User: The site on this target, the ribonuclease VapC from Actinomycetota, mixes nonpolar side chains with charged ones on a largely helical surface. How does a binder cover the first kind without cutting the second off from water? I start from a minibinder of 93 residues.

Target: MVEAQRAIADTSIFIGLEAQRYDSSLFEAYEWGVSVITLGELRLGVINARDPESAARRLSTYQLAQRFEPIGIDEMVSETWALLVSRLRAAGRKAPINASWIAATALAHEIPVVTQDADYDHMPGLQVIRL

Starting binder: QKLSESDRRAIASALNYFFDQGEVDIARDYVRVILDELPELAGEDTVRFLREFLRERRREFRRERRRRGRRGSREDREIDRAFDEMDELLRRR

Predicted structure:
């Protein structure tokens, strides 16, 4: 009995796939969501491209990310974010802005973040799947 | 600003790849990014190059469509729409 687990791919997953060609089996492992924050970060990468080759590559990555379920920031995510940031500050820990919003999205929906980034390791209550 | 040979080849290579993969919407978005969001590339040489390149590519799509004997498909209309949009982006320059 196999059920696909929901997960949020953070920005580092898409950047890593851009560098290494993605493997379709990864996309079959989860019911993938993507935070609107990640979509914004990937779009910023397109705008900041310094040459046409990198612009093309980053645009392809952005378009790939758009094929996943986009997860926005509603009141539930916002309230979760406030609680998360308050707890991080009380513990004397960094609350990186974009990572905190992505983490709050995952926490609000009770699903893990799949990432290559260490920023999530100290976030209370968050399930992190490191690739 | 002048369009370097390296940049011209990179733009052509990217557009051909997108078209060969049937990703005409990505090709349109790429042209828009170059013209509207990457000012270092959006010079007169780039506009001239893109206009000529896209005109020839559109002719190739029309020839391929005729060889297949199909007309008026939704996909063909979407392709024509994307080229029309790219022509409009270039006309503003």
């Amino acid at each position: 009995m196999v059920e696909a687990q929901r997960a949020i791919a953070d920005t580092s997953i898409f950047i890593g796939l851009e560098a290494q060609r993605y493997d379709s089996s990864l996309f079959e492992a989860y019911e993938w969501g993507v935070s609107v924050i990640t979509l914004g970060e990937l779009r910023l990468g397109v705008i900041n491209a310094r040459d046409p080759e990198s612009a093309a590559r980053r645009l392809s990555t952005y378009q790939l990310a758009q094929r996943f379920e986009p997860i926005g920031i509603d009141e539930m995510v916002s309230e979760t974010w406030a609680l998360l940031v308050s707890r991080l500050r009380a513990a004397g820990r960094k609350a990186p802005i974009n990572a905190s919003w992505i983490a709050a999205t995952a926490l609000a929906h009770e699903i893990p973040v799949v990432t290559q980034d260490a920023d999530y390791d100290h976030m209370p209550g968050l399930q992190v799947i490191r690739l | 600003q002048k369009l370097s040979e390296s940049d011209r080849r990179a733009i052509a290579s990217a557009l051909n790849y997108f078209f060969d993969q049937g990703e005409v919407d990505i090709a349109r978005d790429y042209v828009r990014v170059i013209l509207d969001e990457l000012p270092e590339l959006a010079g007169e040489d780039t506009v001239r190059f893109l206009r000529e390149f896209l005109r020839e590519r559109r002719r190739e799509f029309r020839r391929e469509r005729r060889r297949r004997g199909r007309r008026g498909s939704r996909e063909d209309r979407e392709i024509d729409r994307a080229f029309d949009e790219m022509d409009e982006l270039l006309r503003r320059r």

Reply: Each mutant can be compared with the current lead, beginning with your starting binder. All structures and effects here are computed predictions, with no binding measurements behind them.

User: What happens with E to D at position 37 and L to S at position 38?

Reply: The mutant ranks worse and is set aside. In the binder's loop after helix 2, E37 forms a salt bridge with target R43, and L38 rests on target I47. Shortening both may remove those contacts, but the mutant has no reliable placement to confirm this.

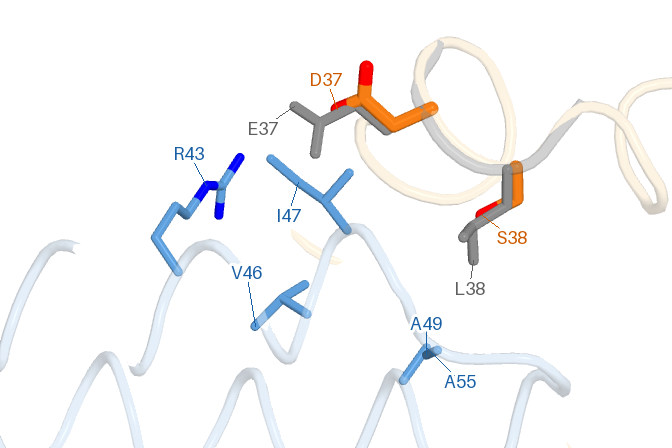
E to D at position 37 and L to S at 38, overlaid on the earlier pose, with old side chains gray, new ones orange, and target R43, V46, I47, A49 and A55 blue. Dashes in these pictures mark polar contacts in a single prediction; a bond that most other predictions lack is treated as absent in the text.

User: And F to L at position 18, I to L at 26 and L to N at 41?

Reply: Predicted affinity falls sharply. In the current lead, F18 on helix 1 meets target A56, I26 on helix 2 meets target L59 and Q63, and loop residue L41 meets target P52. All these nonpolar side chains change together and no dependable pose results, so the blame cannot be divided.

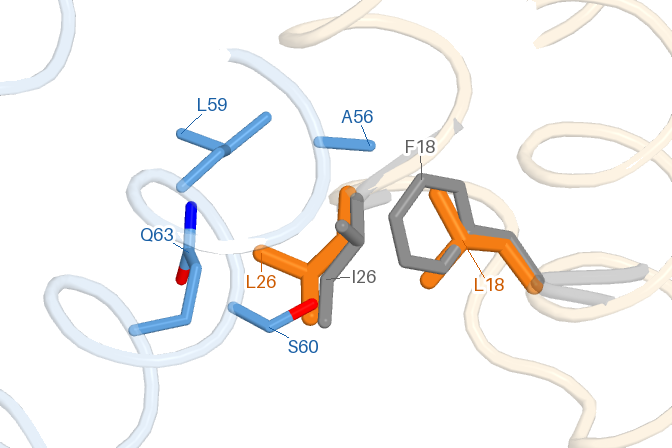
F to L at position 18 and I to L at 26, overlaid on the earlier pose beside target A56, L59, S60 and Q63.

User: What about S to K at position 6?

Reply: It is predicted to be helpful, and K6 enters the current lead. Neither serine nor lysine at this helix 1 position keeps hold of the target, so contacts do not explain the gain.

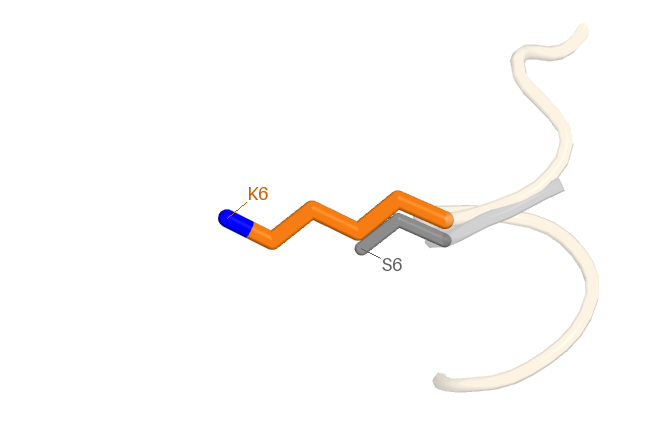
S to K at position 6, with no target residue near enough to draw.

User: Suppose we change D to R at position 29 and L to T at 41.

Reply: Predicted affinity is about level, and neither change is kept. On helix 2, D29 hydrogen bonds to target Q63. The longer arginine keeps that bond, adds one to target Q66 and lies against target L59. Threonine still touches target P52, but binder L38 leaves target I47. Gains and losses may cancel.

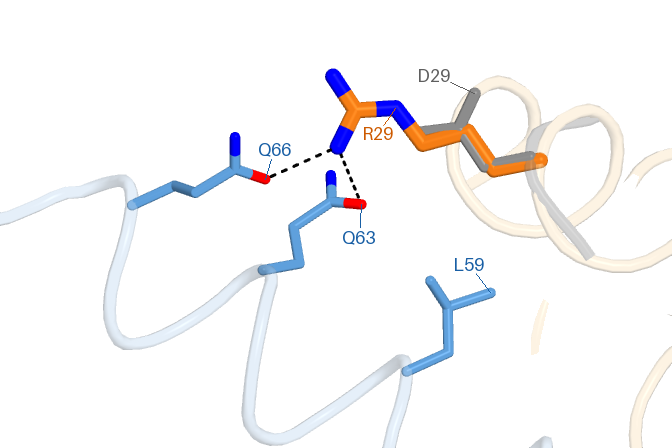
D to R at position 29, with target L59, Q63 and Q66.

User: What does E to L at position 37 do?

Reply: The modelled interaction gets stronger, making this the current lead. The loop trades its salt bridge to target R43 for nonpolar contact with target I47. Binder L38 shifts to target R50 and binder I34 reaches target P52, though binder A10 and V33 lose contacts. Plausibly, burying leucine is worth more than a salt bridge that competes with water.

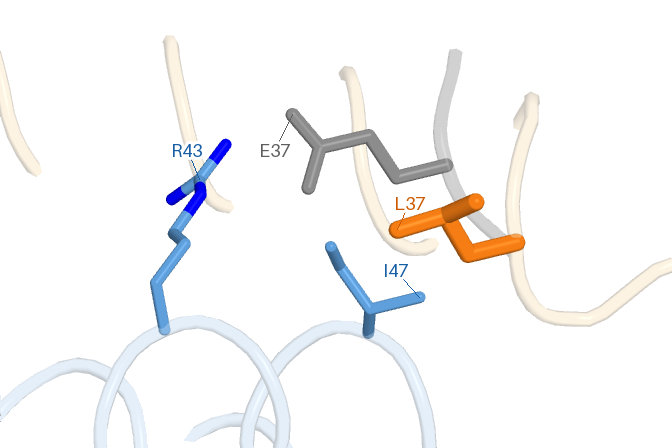
E to L at position 37, with target R43 and I47.

User: And I to V at position 79?

Reply: This ranks far worse, so I79 stays. It sits on helix 4 with no lasting target contact, yet the valine mutant cannot be placed with confidence. The missing methyl group may matter to the binder's own fold, though that is only an inference.

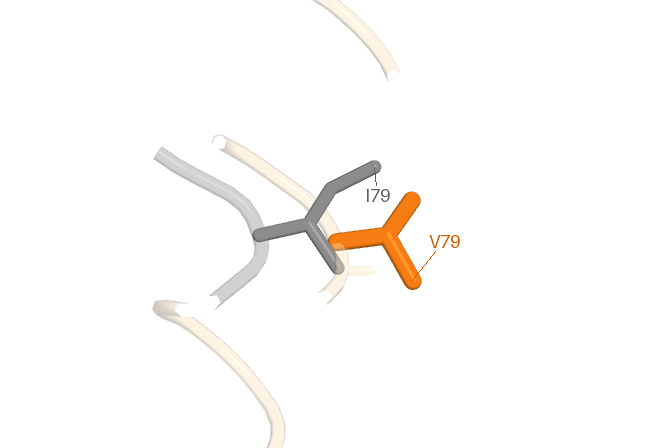
I to V at position 79, with no target residue in drawing range.

User: How about I to V at position 26?

Reply: Predicted affinity falls, and the current lead stands. Valine touches target L59 and Q63 as isoleucine does, and binder E23 even gains a salt bridge to target R67. The smaller side chain may fit less snugly, but the contacts show no clear cause.

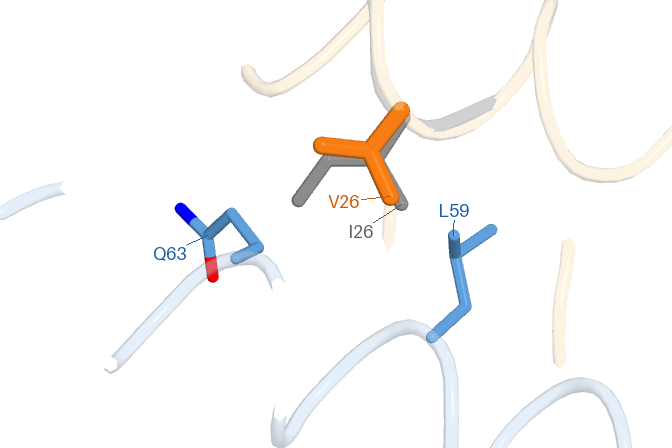
I to V at position 26, with target L59 and Q63.

User: What comes of L to R at position 38 with A to P at 42?

Reply: The pair ranks better, and both are carried forward. L38 lies against target R50 and D51, whereas arginine only grazes target A49 and R50. Loop position 42 has no stable target contact either way. Elsewhere, binder D29 gains a salt bridge to target R43, binder V33 regains target V46, and binder L37 meets target A49. The loop may settle differently, but neither change can be credited alone.

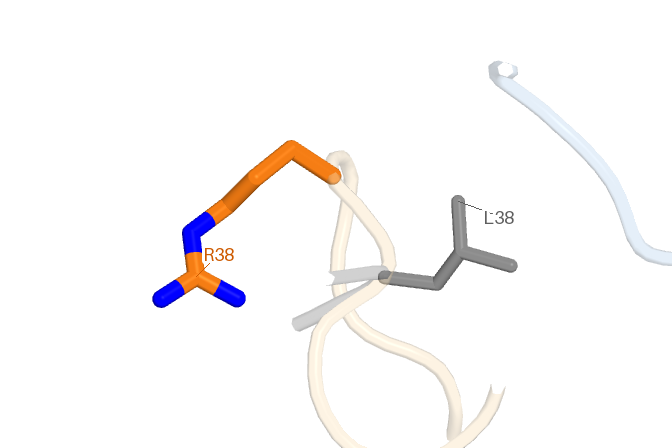
L to R at position 38, with the old binder overlaid on the new pose and no target residue near enough to draw.

User: Now take Y to R at position 17, I to V at 26 and E to G at 40.

Reply: Predicted affinity rises, and all three enter the current lead. On helix 1, tyrosine brushes target S60 and arginine brushes target A56 and S60. V26 keeps target L59 and Q63, while loop position 40 holds no target contact before or after. Since valine alone ranks worse in the earlier background, the other changes may compensate, though contacts do not show how.

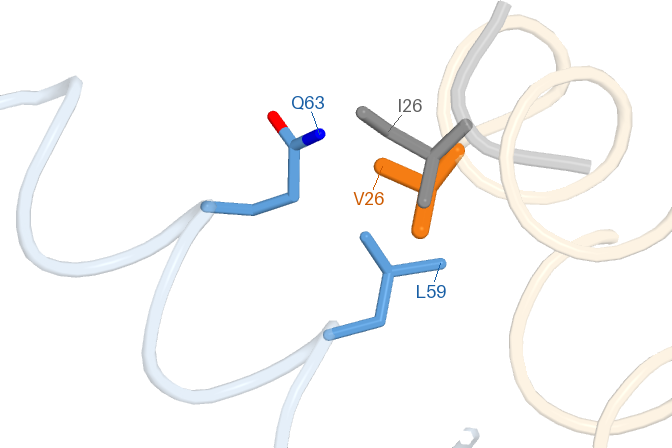
I to V at position 26, beside target L59 and Q63.

User: What about L to V at position 37?

Reply: The modelled interaction gets weaker. L37 now lies across target A49, D51 and P52, whereas valine touches target I47 instead. Both are nonpolar, so the shorter, beta-branched valine probably lacks the reach or shape for that patch.

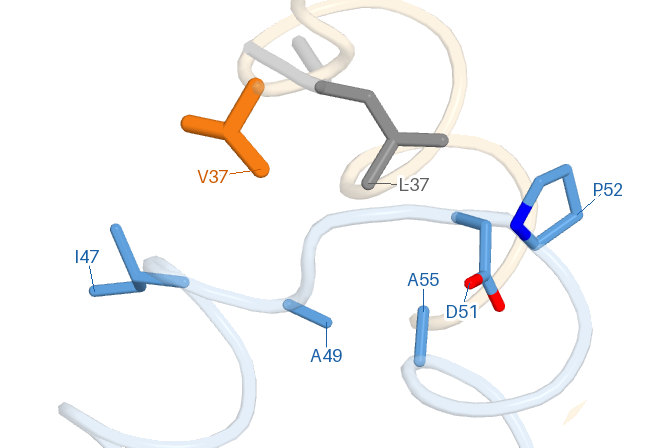
L to V at position 37, with target I47, A49, D51, P52 and A55.

User: And L to H at position 37 with L to N at 41?

Reply: Together they are predicted to be harmful. Histidine swaps leucine's packing for a hydrogen bond to the backbone of target A49, and asparagine lets go of target P52. The bond seems poor compensation for the nonpolar cover lost across both positions.

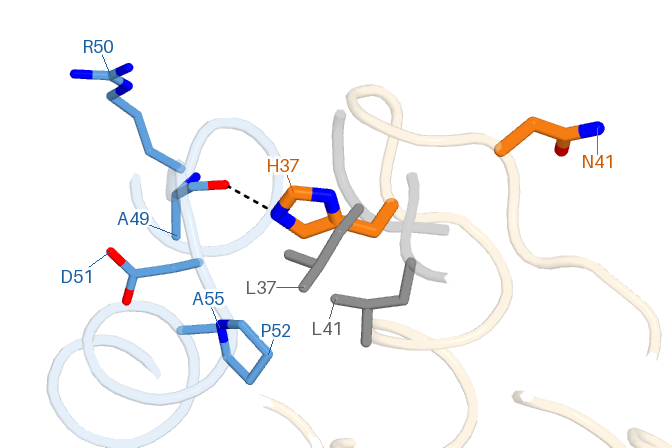
L to H at position 37 and L to N at 41, with target A49, R50, D51, P52 and A55.

User: How does Y to F at position 30 fare with L to E at 37?

Reply: Predicted affinity falls a long way. On helix 2, phenylalanine keeps the ring against target A55, A56 and L59 but lacks the hydroxyl that bonds to the backbone of target P52. Glutamate recovers its salt bridge to target R43 and touches target I47, leaving leucine's patch. The earlier comparison at position 37 casts suspicion on glutamate, though this mutant does not separate the two.

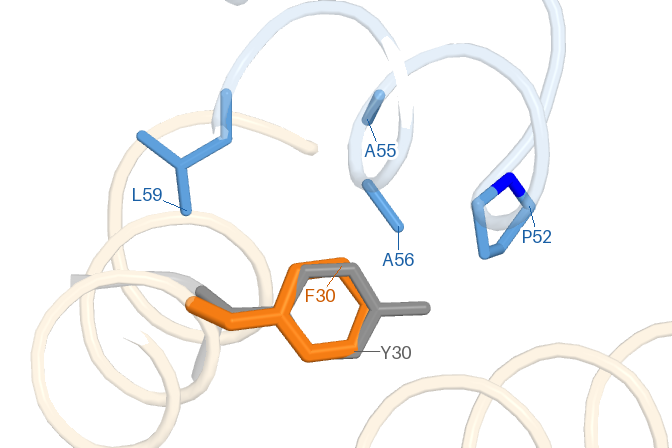
Y to F at position 30, with target P52, A55, A56 and L59.

User: Consider D to T at position 29, Y to L at 30 and L to F at 37.

Reply: That combination ranks worse. Threonine loses the salt bridge to target R43, and L30 loses both target L59 and the backbone hydrogen bond. F37 spreads over target A49 through P52 and A55, while binder A10 and A14 replace binder D7 and L41 on target P52. The larger ring's coverage apparently cannot offset the losses, and its own effect is unknown.

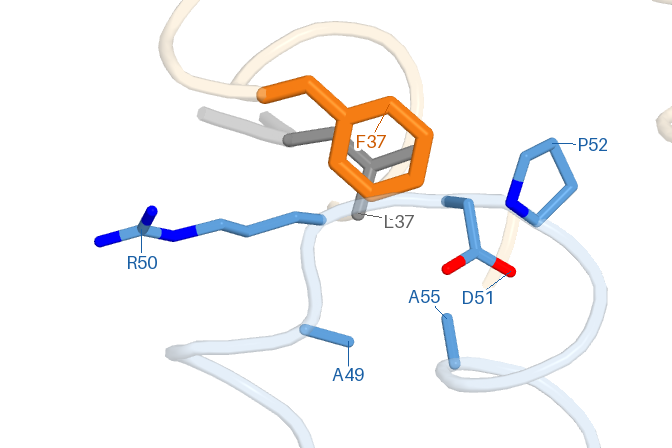
L to F at position 37, with target A49, R50, D51, P52 and A55.

User: What about V to D at position 26 and P to L at 42?

Reply: The modelled interaction gets much weaker. Aspartate keeps target Q63 but loses target L59, as might be expected of a charge beside a leucine. Position 42 still has no lasting target contact, yet binder L37 slips off target D51 and P52, perhaps because the loop loses proline's stiffness. Either change could be responsible.

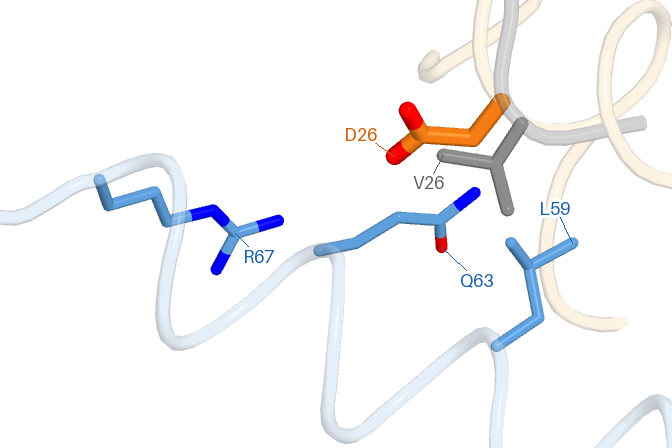
V to D at position 26, with target L59, Q63 and R67.

User: And L to E at position 41 alone?

Reply: It is predicted to be harmful, so L41 remains. Leucine covers target P52 and glutamate does not, although binder I34 picks up contact there. A carboxylate probably prefers water to proline's nonpolar ring, which fits asparagine losing the same contact while threonine, with its methyl group, keeps it.

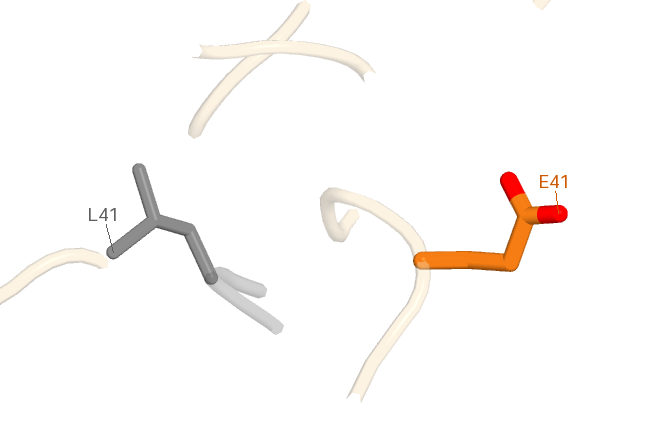
L to E at position 41, with the old binder overlaid on the new pose and no target residue in drawing range.

User: What does Y to F at position 30 do by itself?

Reply: It is predicted to be harmless, though the current lead keeps tyrosine. The hydrogen bond to target P52 disappears, the ring stays on target A55, A56 and L59, and binder A10 and I34 gain contact with target P52. The ring thus seems to matter more than the hydroxyl, which points to E37 as the main liability in the earlier pairing.

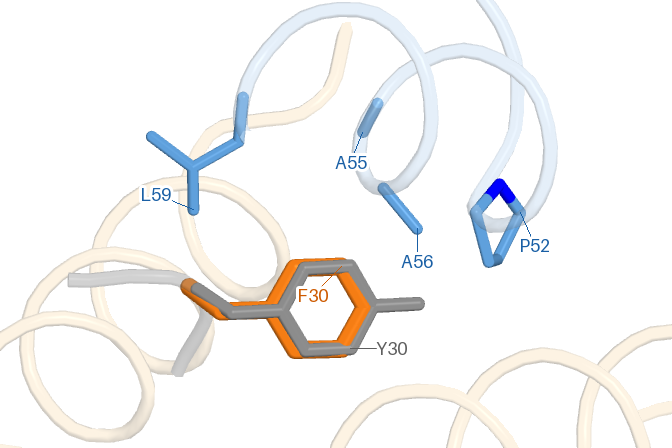
Y to F at position 30, beside target P52, A55, A56 and L59.

User: How about D to N at position 7, R to Y at 17 and E to P at 23?

Reply: The ranking is essentially unchanged, and none is adopted. On helix 1, asparagine rests on target P52 as aspartate does, suggesting that this contact needs no charge. Y17 skims target S60, much like arginine, and P23, in a loop, just reaches target Q63 where glutamate has no steady partner.

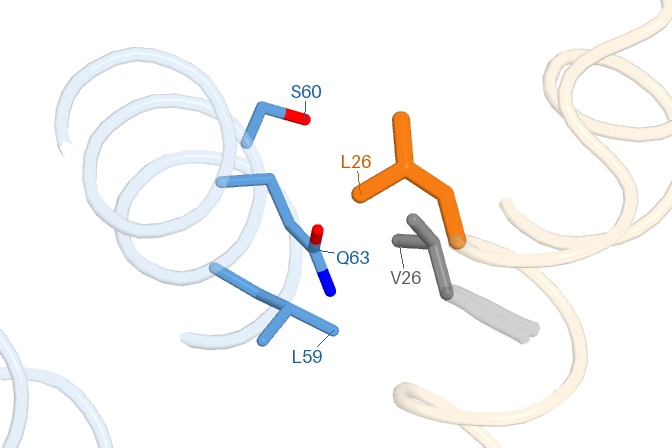
V to L at position 26, with target L59, S60 and Q63.



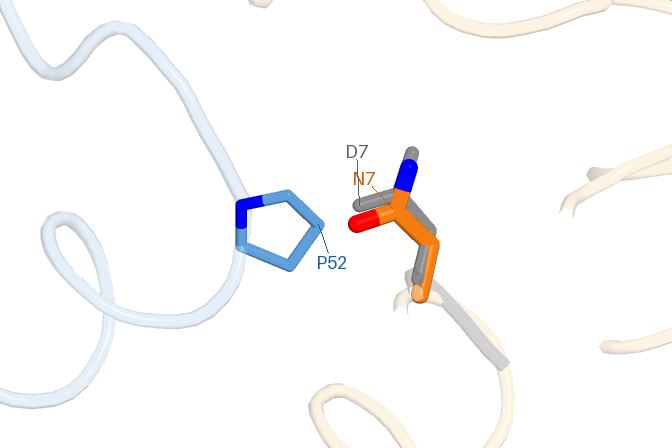
D to N at position 7, with target P52.

User: And I to Y at position 11, V to L at 26 and R to V at 38, which precedes that mutant and starts from the same current lead?

Reply: Predicted affinity falls steeply, with no trustworthy pose. In the current lead, I11 meets target P52, V26 meets target L59 and Q63, and R38 grazes target A49 and R50. Extra bulk at 11 or 26 may crowd the interface, but no change is isolated.

User: Which design is best overall?

Reply: The one carrying K6, R17, V26, L37, R38, G40 and P42. It ranks far better than the start, and its interface is confidently predicted.

Final binder: QKLSEKDRRAIASALNRFFDQGEVDVARDYVRVILDLRPGLPGEDTVRFLREFLRERRREFRRERRRRGRRGSREDREIDRAFDEMDELLRRR

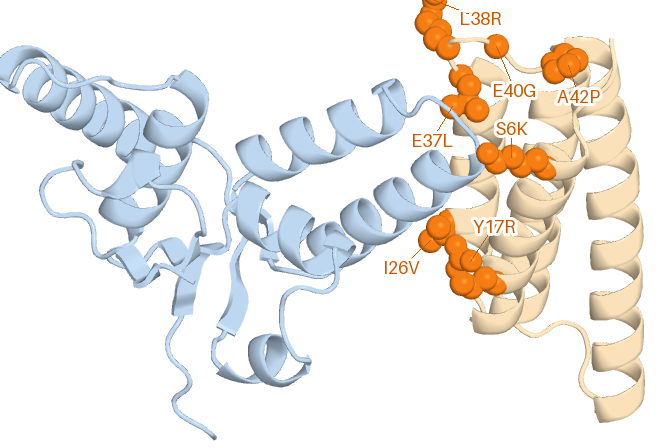
The whole final complex, with the target pale blue, the binder pale orange and side chains that differ from the start as orange spheres.

User: So what does this target want from a binder?

Reply: The predictions favor nonpolar cover around target P52, where binder D7, I11, L37 and L41 gather. Leucine is the best supported choice at 37 and 41. They also favor an aromatic ring at binder position 30, tyrosine or phenylalanine, over target A55, A56 and L59, and a beta-branched nonpolar residue at 26 against target L59 and Q63, with isoleucine ahead of valine in the direct comparison. Binder V33 on target V46, binder A10 on target E53 and binder D29 paired with target R43 complete the interface.

They disfavor valine or an acid at binder position 37, glutamate at 41, and trimming I79 even though it lies outside the interface. Aspartate or leucine at 26 and asparagine at 41 also look risky, though each appears only alongside other changes.